A tryptophan, with its broad aromatic ring, sits on a strand of our target, a GNAT family acetyltransferase from Jannaschia.

Target sequence: MGVLLTIPNFILRDATPADAPVLARLANMAGEGLPAHLWAGMAEQGQSAFDVGAARAARTEGAFSWCNARVLTWQGAVVGAAIFYDLTEIPTADDIRTTPPLLRPLVELEAEVPGTRYLNVLAVVPQARRRGVAKRLIADIRSPDDLDLTLIVASENLTARTFYAREGFDELARRPMGPGGPSDLKGDWILMRRRSGQRVGMDGPIPSS

The starting minibinder, 68 residues long: SDEEIERLFERLWEAYLENPDDPRFSAFNDALADVPGASREERRAAFRAAFLQMYAFGHSAALEEMLE

Computed backbone of the complex, before any changes:
């Protein structure tokens, strides 16, 4: 009997508005429960935290949006997602000052890496872990300008930090987490970067068009 | 295994058909929101999509409890 190779048939696609509920749950996984904590504070009567998160992911504006998401699917089920966008603006000192203290360390870290492609969410559902989903999603993140990739990870998430180190990310900076978050979310936020291979001056002729 | 996943789906779908209004299936409500004229096959596909998504999130024990 020959060995049957059972390789999952994952399909990579752009997200759609219908993915908004699953993107909210994946964002909460990637954010260590901070998203659901924030959404709970925004919820109106009869609304769950994840109802708020889904509504926000369904918008076409803002960084947290299906418009910025790529998903990996298995038999139609979303098994992982990446939400990423370029950090093109440098927040002013006033922007940082008016940011709620809970979120300020994150905004301050983002302010250190303008001009990078920022990976806001990278998450894999429990049943698809250790099958290369996260690696495939990172490999799909391309930039016409070959930008450095950046992300923020919780200091206590050793599994994710080990994964990012293996993917070539190095720690650039860290800041203590702000007050008022989930009681079990402690430690630092760590900014990490993976440098591109971009060179000044190109190795060969640049097409003039 | 794929066989176990499919067997669980079929049992849940049959249970749903016997009593679609049972509150134990409330987790499927958004996927099964009525569309006028939706065929049984269309409802089955929507139910299956919701089932697979819950399974992917590791909710197999909760799905099995719906059969109790």
């Amino acid at each position: 009997m020959g060995v049957l190779l059972t390789i999952p048939n994952f399909i990579l696609r752009d997200a759609t508005p219908a993915d908004a509920p699953v993107l909210a749950r994946l964002a909460n996984m990637a954010g260590e429960g901070l998203p659901a904590h924030l959404w709970a504070g925004m919820a109106e009567q009869g609304q769950s935290a994840f109802d708020v998160g889904a509504a926000r992911a369904a918008r076409t504006e803002g960084a947290f949006s299906w418009c910025n998401a790529r998903v990996l699917t298995w038999q139609g089920a979303v098994v992982g997602a990446a939400i990423f966008y370029d950090l093109t603006e440098i927040p002013t000192a006033d922007d940082i000052r008016t940011t709620p203290p809970l979120l300020r360390p994150l905004v301050e870290l983002e302010a250190e890496v303008p001009g990078t492609r920022y990976l806001n969410v990278l998450a894999v559902v429990p049943q698809a872990r250790r099958r290369g989903v996260a690696k495939r999603l990172i490999a799909d993140i391309r930039s016409p300008d070959d930008l450095d990739l950046t992300l923020i990870v919780a200091s206590e998430n050793l599994t994710a930090r080990t994964f990012y180190a293996r993917e070539g990310f190095d720690e650039l900076a860290r800041r203590p987490m702000g007050p008022g978050g989930p009681s079990d979310l402690k430690g630092d936020w760590i900014l990490m970067r993976r440098r591109s291979g971009q060179r000044v001056g190109m190795d060969g002729p640049i097409p003039s068009s | 295994s794929d066989e176990e996943i499919e067997r669980l789906f079929e049992r849940l779908w049959e249970a749903y058909l016997e009593n679609p209004d049972d509150p134990r299936f409330s987790a499927f409500n958004d996927a099964l929101a009525d569309v006028p004229g939706a065929s049984r096959e269309e409802r089955r596909a929507a139910f299956r999509a919701a089932f697979l998504q819950m399974y992917a999130f590791g909710h197999s024990a909760a799905l099995e409890e719906m059969l109790e």

Every structure and effect on binding here comes from a prediction model, so each is a presumably sensible guess rather than a measurement. Each design makes its swaps in the parent, the best binder so far.

## Positions 1 and 56

What comes of changing serine 1 to glutamine and alanine 56 to leucine? Predicted affinity rises, and this design becomes the parent. The starting binder has no reliable placement, but now Gln1 rests on target Leu5. Leu56, in the third helix, nestles against target Trp74, Val79 and Val125, with a backbone-to-backbone hydrogen bond to target Gln127. Leucine plausibly fills this greasy patch better than alanine, though either swap could contribute.

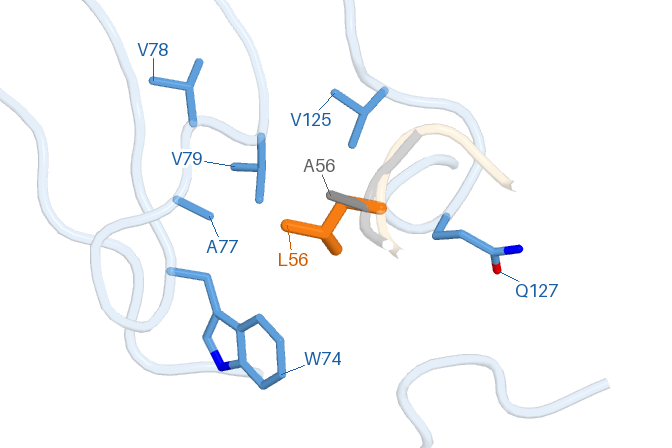
Alanine 56 to leucine near target Trp74, Val79 and Val125, with the old side chain gray, the new orange and target residues blue. Throughout, dashed lines are the polar contacts of just the one model drawn; only those that persist from model to model count as bonds in the text.

## Positions 1 and 48

How do glutamine 1 to asparagine and arginine 48 to glutamine fare? The modelled interaction gets weaker, and the binder's placement becomes uncertain. The parent's Arg48, in the third helix, hydrogen-bonds to target Gln75, which a shorter side chain may not reach.

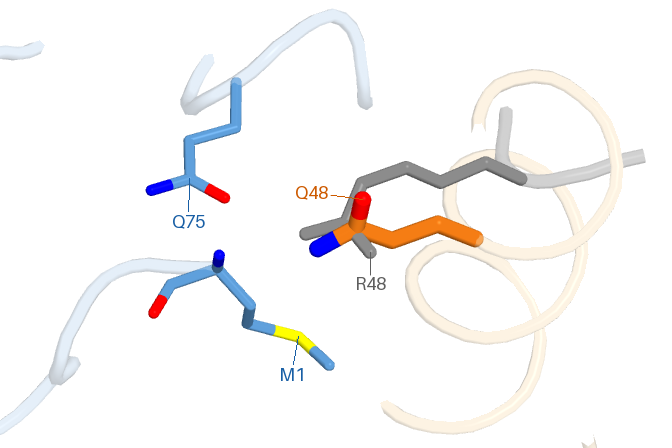
Arginine 48 to glutamine, with target Met1 and Gln75.

## Positions 56 and 58

What about leucine 56 to tyrosine with glycine 58 to threonine? Predicted affinity falls sharply, leaving no dependable pose. Tyrosine may be too bulky for leucine's patch, while threonine could strain the loop where Gly58 grazes target Gln127.

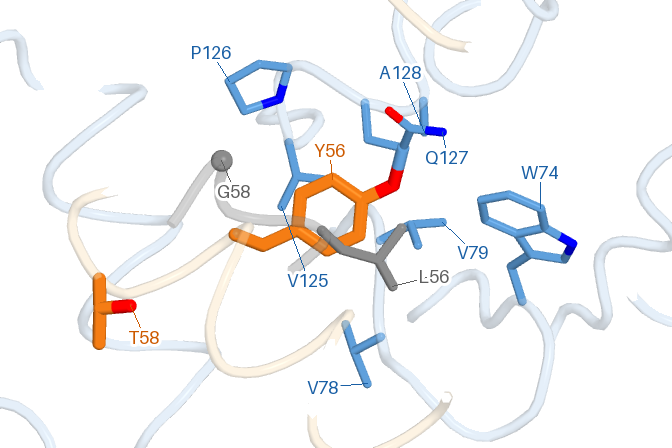
Leucine 56 to tyrosine and glycine 58 to threonine, near target Trp74 and Gln127.

## Positions 5 and 55

Do isoleucine 5 to leucine and tyrosine 55 to threonine make a difference? They give a much poorer predicted binder that cannot be placed reliably. In the parent, Ile5 only brushes target Trp74, and Tyr55 target Gln127, so these contacts hardly explain the loss.

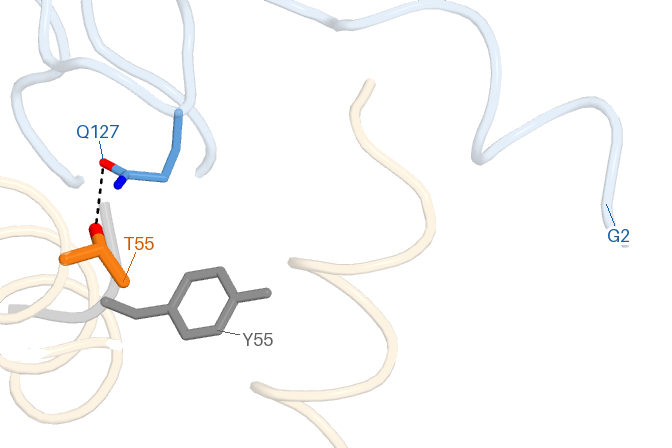
Tyrosine 55 to threonine, beside target Gly2 and Gln127.

## Positions 48 and 56

What follows from arginine 48 to glutamate and leucine 56 to phenylalanine? Predicted affinity decreases greatly, and the pose is in doubt. Glutamate reverses the charge of the side chain that bonds to target Gln75, and a rigid ring may crowd target Trp74.

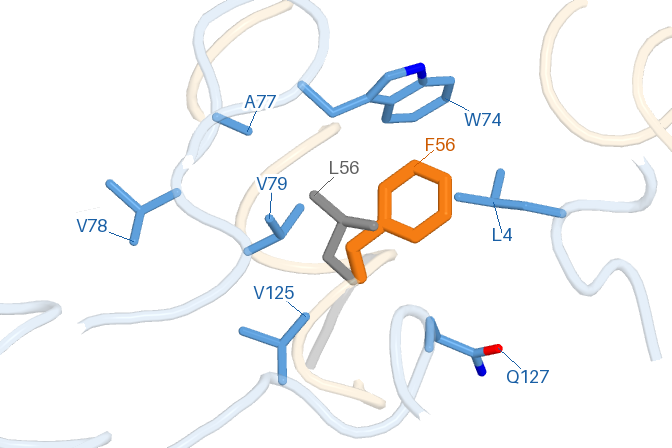
Leucine 56 to phenylalanine, overlaid on the parent's pose near target Trp74 and Val79.

## Positions 1 and 56 again

Where do glutamine 1 to lysine and leucine 56 to isoleucine lead? To a poorer predicted binder, with no settled position. Lysine adds charge where Gln1 meets target Leu5. Isoleucine stays greasy but branches nearer the backbone, so shape may matter against target Trp74.

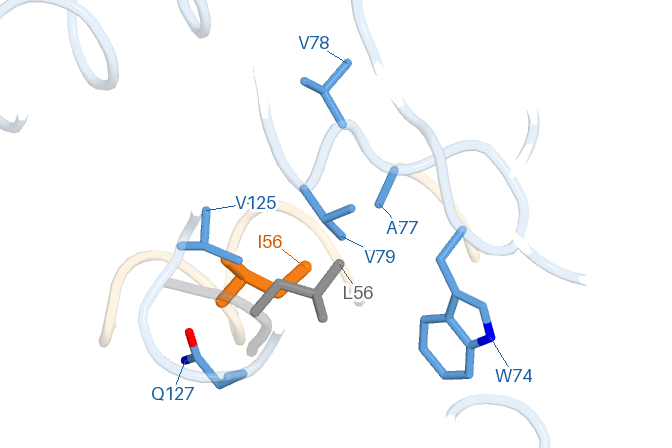
Leucine 56 to isoleucine, among target Trp74, Val79 and Val125.

## Positions 1 and 53

And glutamine 1 to aspartate with glutamine 53 to histidine? Predicted affinity falls, and no convincing arrangement emerges. The parent's Gln53 hydrogen-bonds to the backbone of target Val78, a geometry that histidine's ring may not reproduce. Aspartate may also be ill suited to oily target Leu5.

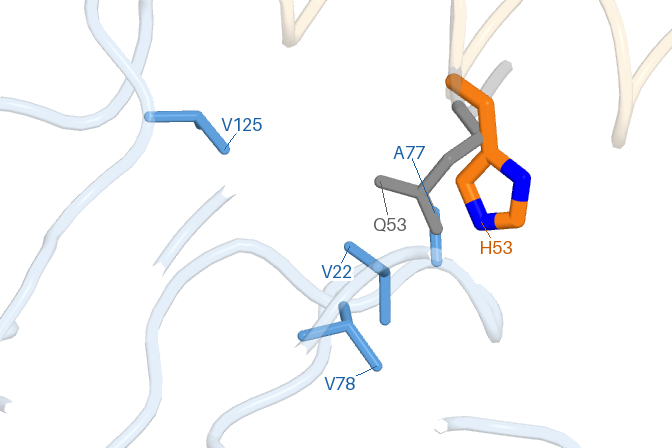
Glutamine 53 to histidine, with target Val22, Ala77 and Val78.

## Positions 56 and 57

What happens with leucine 56 to glutamate and phenylalanine 57 to methionine? The modelled interaction gets far weaker, without a trustworthy pose. The parent's Phe57 lies against target Val22, Arg25, Leu26, Met29 and Val125. Methionine gives up that flat ring, while glutamate brings a charge to leucine's hydrophobic patch, probably at a cost.

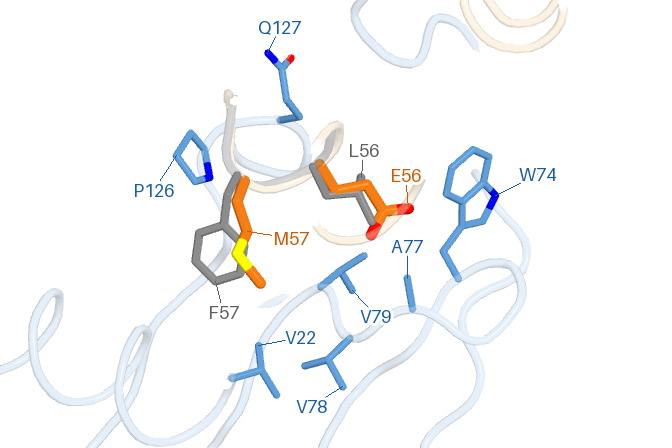
Leucine 56 to glutamate and phenylalanine 57 to methionine, overlaid on the parent's pose near target Val22 and Trp74.

## Positions 2 and 57

How does the binder take aspartate 2 to leucine and phenylalanine 57 to tryptophan? Predicted affinity decreases, and its placement is unclear. Asp2 only skims target Trp74, so the likelier cause is tryptophan outgrowing the space around Phe57, though neither swap is tested alone.

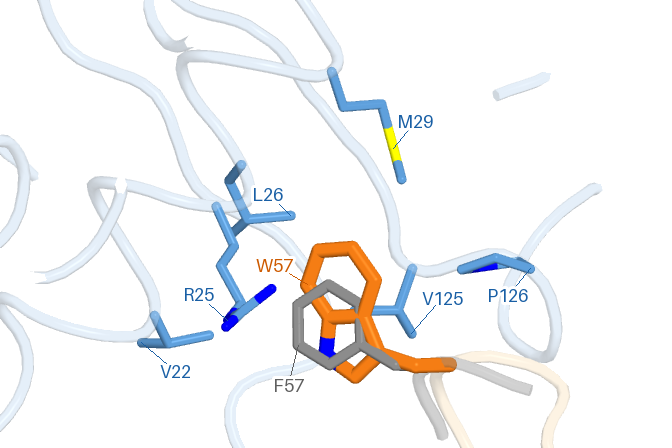
Phenylalanine 57 to tryptophan, among target Val22, Arg25, Leu26 and Met29.

## Positions 55 and 59

What do tyrosine 55 to phenylalanine and histidine 59 to glutamate bring? The modelled interaction gets stronger, and both carry forward. His59, in the fourth helix, has no consistent partner, whereas negative Glu59 forms a salt bridge with positive target Arg25. Phe55, lacking tyrosine's hydroxyl, settles more fully against target Gln127. Both changes may help.

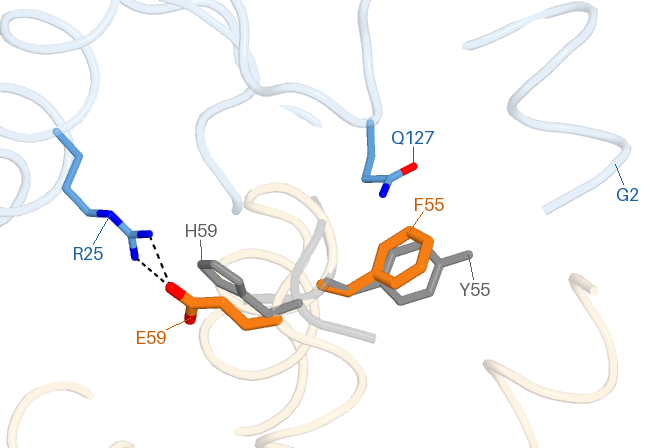
Tyrosine 55 to phenylalanine and histidine 59 to glutamate, with target Arg25 and Gln127.

## Positions 56 and 57 again

What is the effect of leucine 56 to valine and phenylalanine 57 to arginine? This is a far poorer predicted binder, with no reliable fit. Valine may fall short of target Trp74 and Val79, and arginine puts positive charge where the ring meets target Arg25 and its nonpolar neighbours.

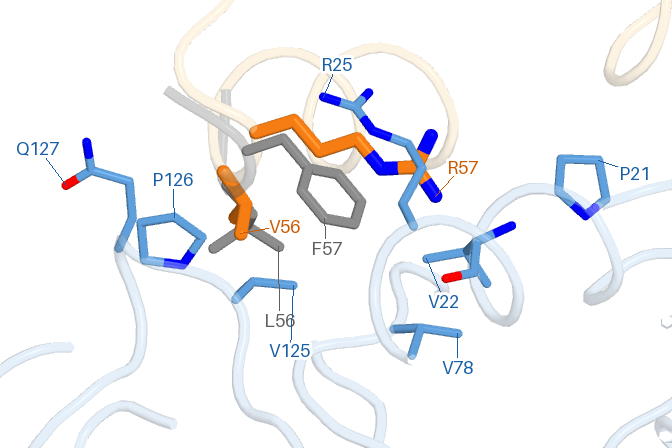
Leucine 56 to valine and phenylalanine 57 to arginine, overlaid on the parent's pose near target Arg25 and Val125.

## Positions 5 and 49

How about isoleucine 5 to leucine with alanine 49 to isoleucine? Predicted affinity increases greatly, making this the new parent. Ala49 only grazes target Gln75, Gly76 and Ala77, whereas Ile49 presses against the last two, whose small size presumably leaves room for it. In the first helix, Leu5 trades Ile5's packing against target Met1 for light touches on target Met1 and Trp74. The contacts point to Ile49, but cannot separate the swaps.

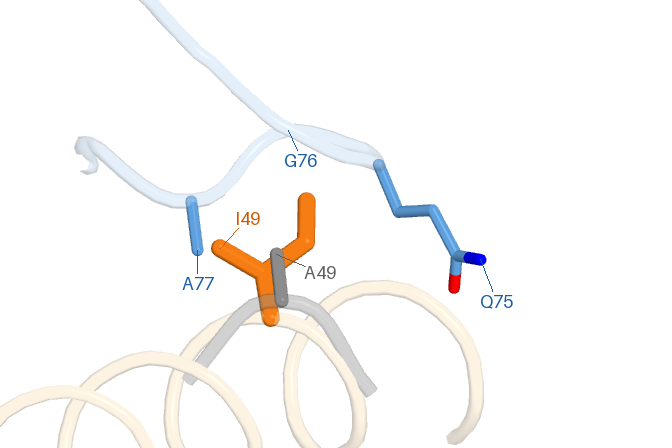
Alanine 49 to isoleucine, beside target Gln75, Gly76 and Ala77.

## Positions 5 and 59

What if we change leucine 5 to isoleucine and glutamate 59 to glutamine? Predicted affinity falls steeply, and the pose becomes uncertain. Neutral glutamine cannot keep the salt bridge to target Arg25. Yet an earlier parent holds its pose without that bridge, so undoing Leu5 may matter too, despite its faint contacts.

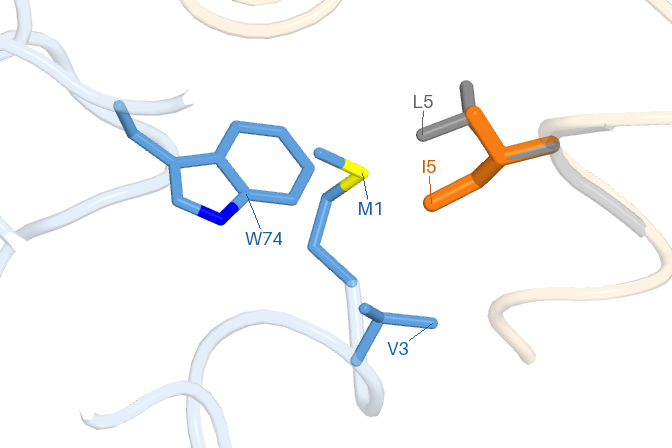
Leucine 5 to isoleucine, overlaid on the parent's pose near target Met1 and Trp74.

## Positions 2 and 57 again

How do aspartate 2 to tryptophan and phenylalanine 57 to glutamate turn out? The modelled interaction gets much weaker, with no credible placement. Asp2 has no steady contact to lose, so suspicion falls on replacing Phe57's ring with a carboxylate on a mostly greasy surface, even with target Arg25 nearby.

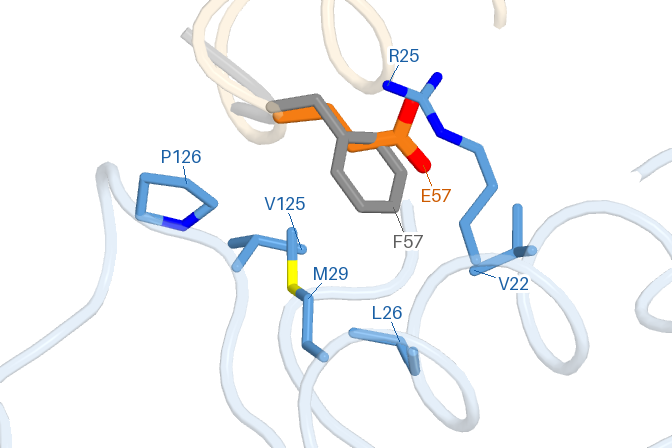
Phenylalanine 57 to glutamate, overlaid on the parent's pose near target Arg25, Leu26 and Met29.

## Positions 48 and 58

What results from arginine 48 to tyrosine and glycine 58 to histidine? A much poorer predicted binder, whose position is unresolved. Tyrosine may miss arginine's hydrogen bond to target Gln75, and the loop beside target Gln127 may need glycine's flexibility.

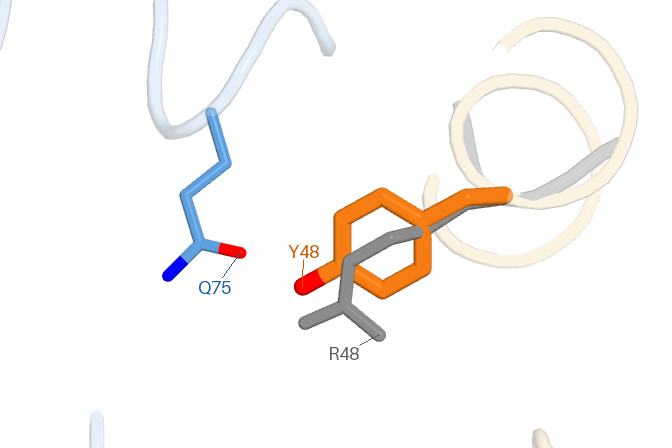
Arginine 48 to tyrosine, overlaid on the parent's pose beside target Gln75.

## Positions 55 and 59 again

Do phenylalanine 55 to leucine and glutamate 59 to aspartate change things? Predicted affinity decreases sharply, although Asp59 keeps the salt bridge with target Arg25. Phe55 rests on target Met1 in this parent, while Leu55 merely brushes target Gln127. Elsewhere, binder Arg48 and Leu52 lose target Gln75, and binder Leu56 loses target Trp74, suggesting that the smaller side chains shift the third helix.

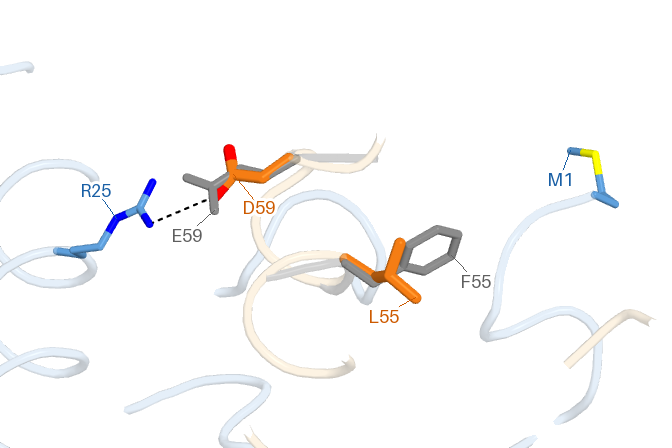
Phenylalanine 55 to leucine and glutamate 59 to aspartate, with target Met1 and Arg25.

## What the target wants

The best design carries Gln1, Leu5, Ile49, Phe55, Leu56 and Glu59, and is a far better predicted binder than the start.

Its sequence: QDEELERLFERLWEAYLENPDDPRFSAFNDALADVPGASREERRAAFRIAFLQMFLFGESAALEEMLE

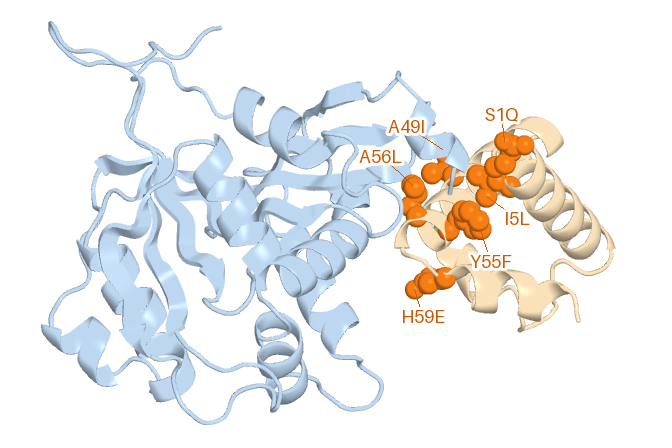
The final complex, with the target pale blue, the binder pale orange and side chains that differ from the start as orange spheres.

The predictions favor an interface carried by the binder's third helix, with Leu56 against target Trp74, Val79 and Val125, and Phe57 against the target helix bearing Val22, Leu26 and Met29. Hydrophobic neighbours extend it: Ile49 over target Gly76 and Ala77, Leu52 on target Trp74 and Gln75, and aromatic Phe55 on target Met1. Around these, the favored polar side chains are long: Arg48 for target Gln75, Gln53 for the backbone of target Val78, and Glu59 for target Arg25.

Because the swaps come in pairs, lessons about single positions remain inferences. Within that limit, the predictions favor avoiding charge or altered shape at binder positions 56 and 57, nonaromatic residues at 55, replacements for Arg48 or Gly58, and a shortened or neutralized Glu59.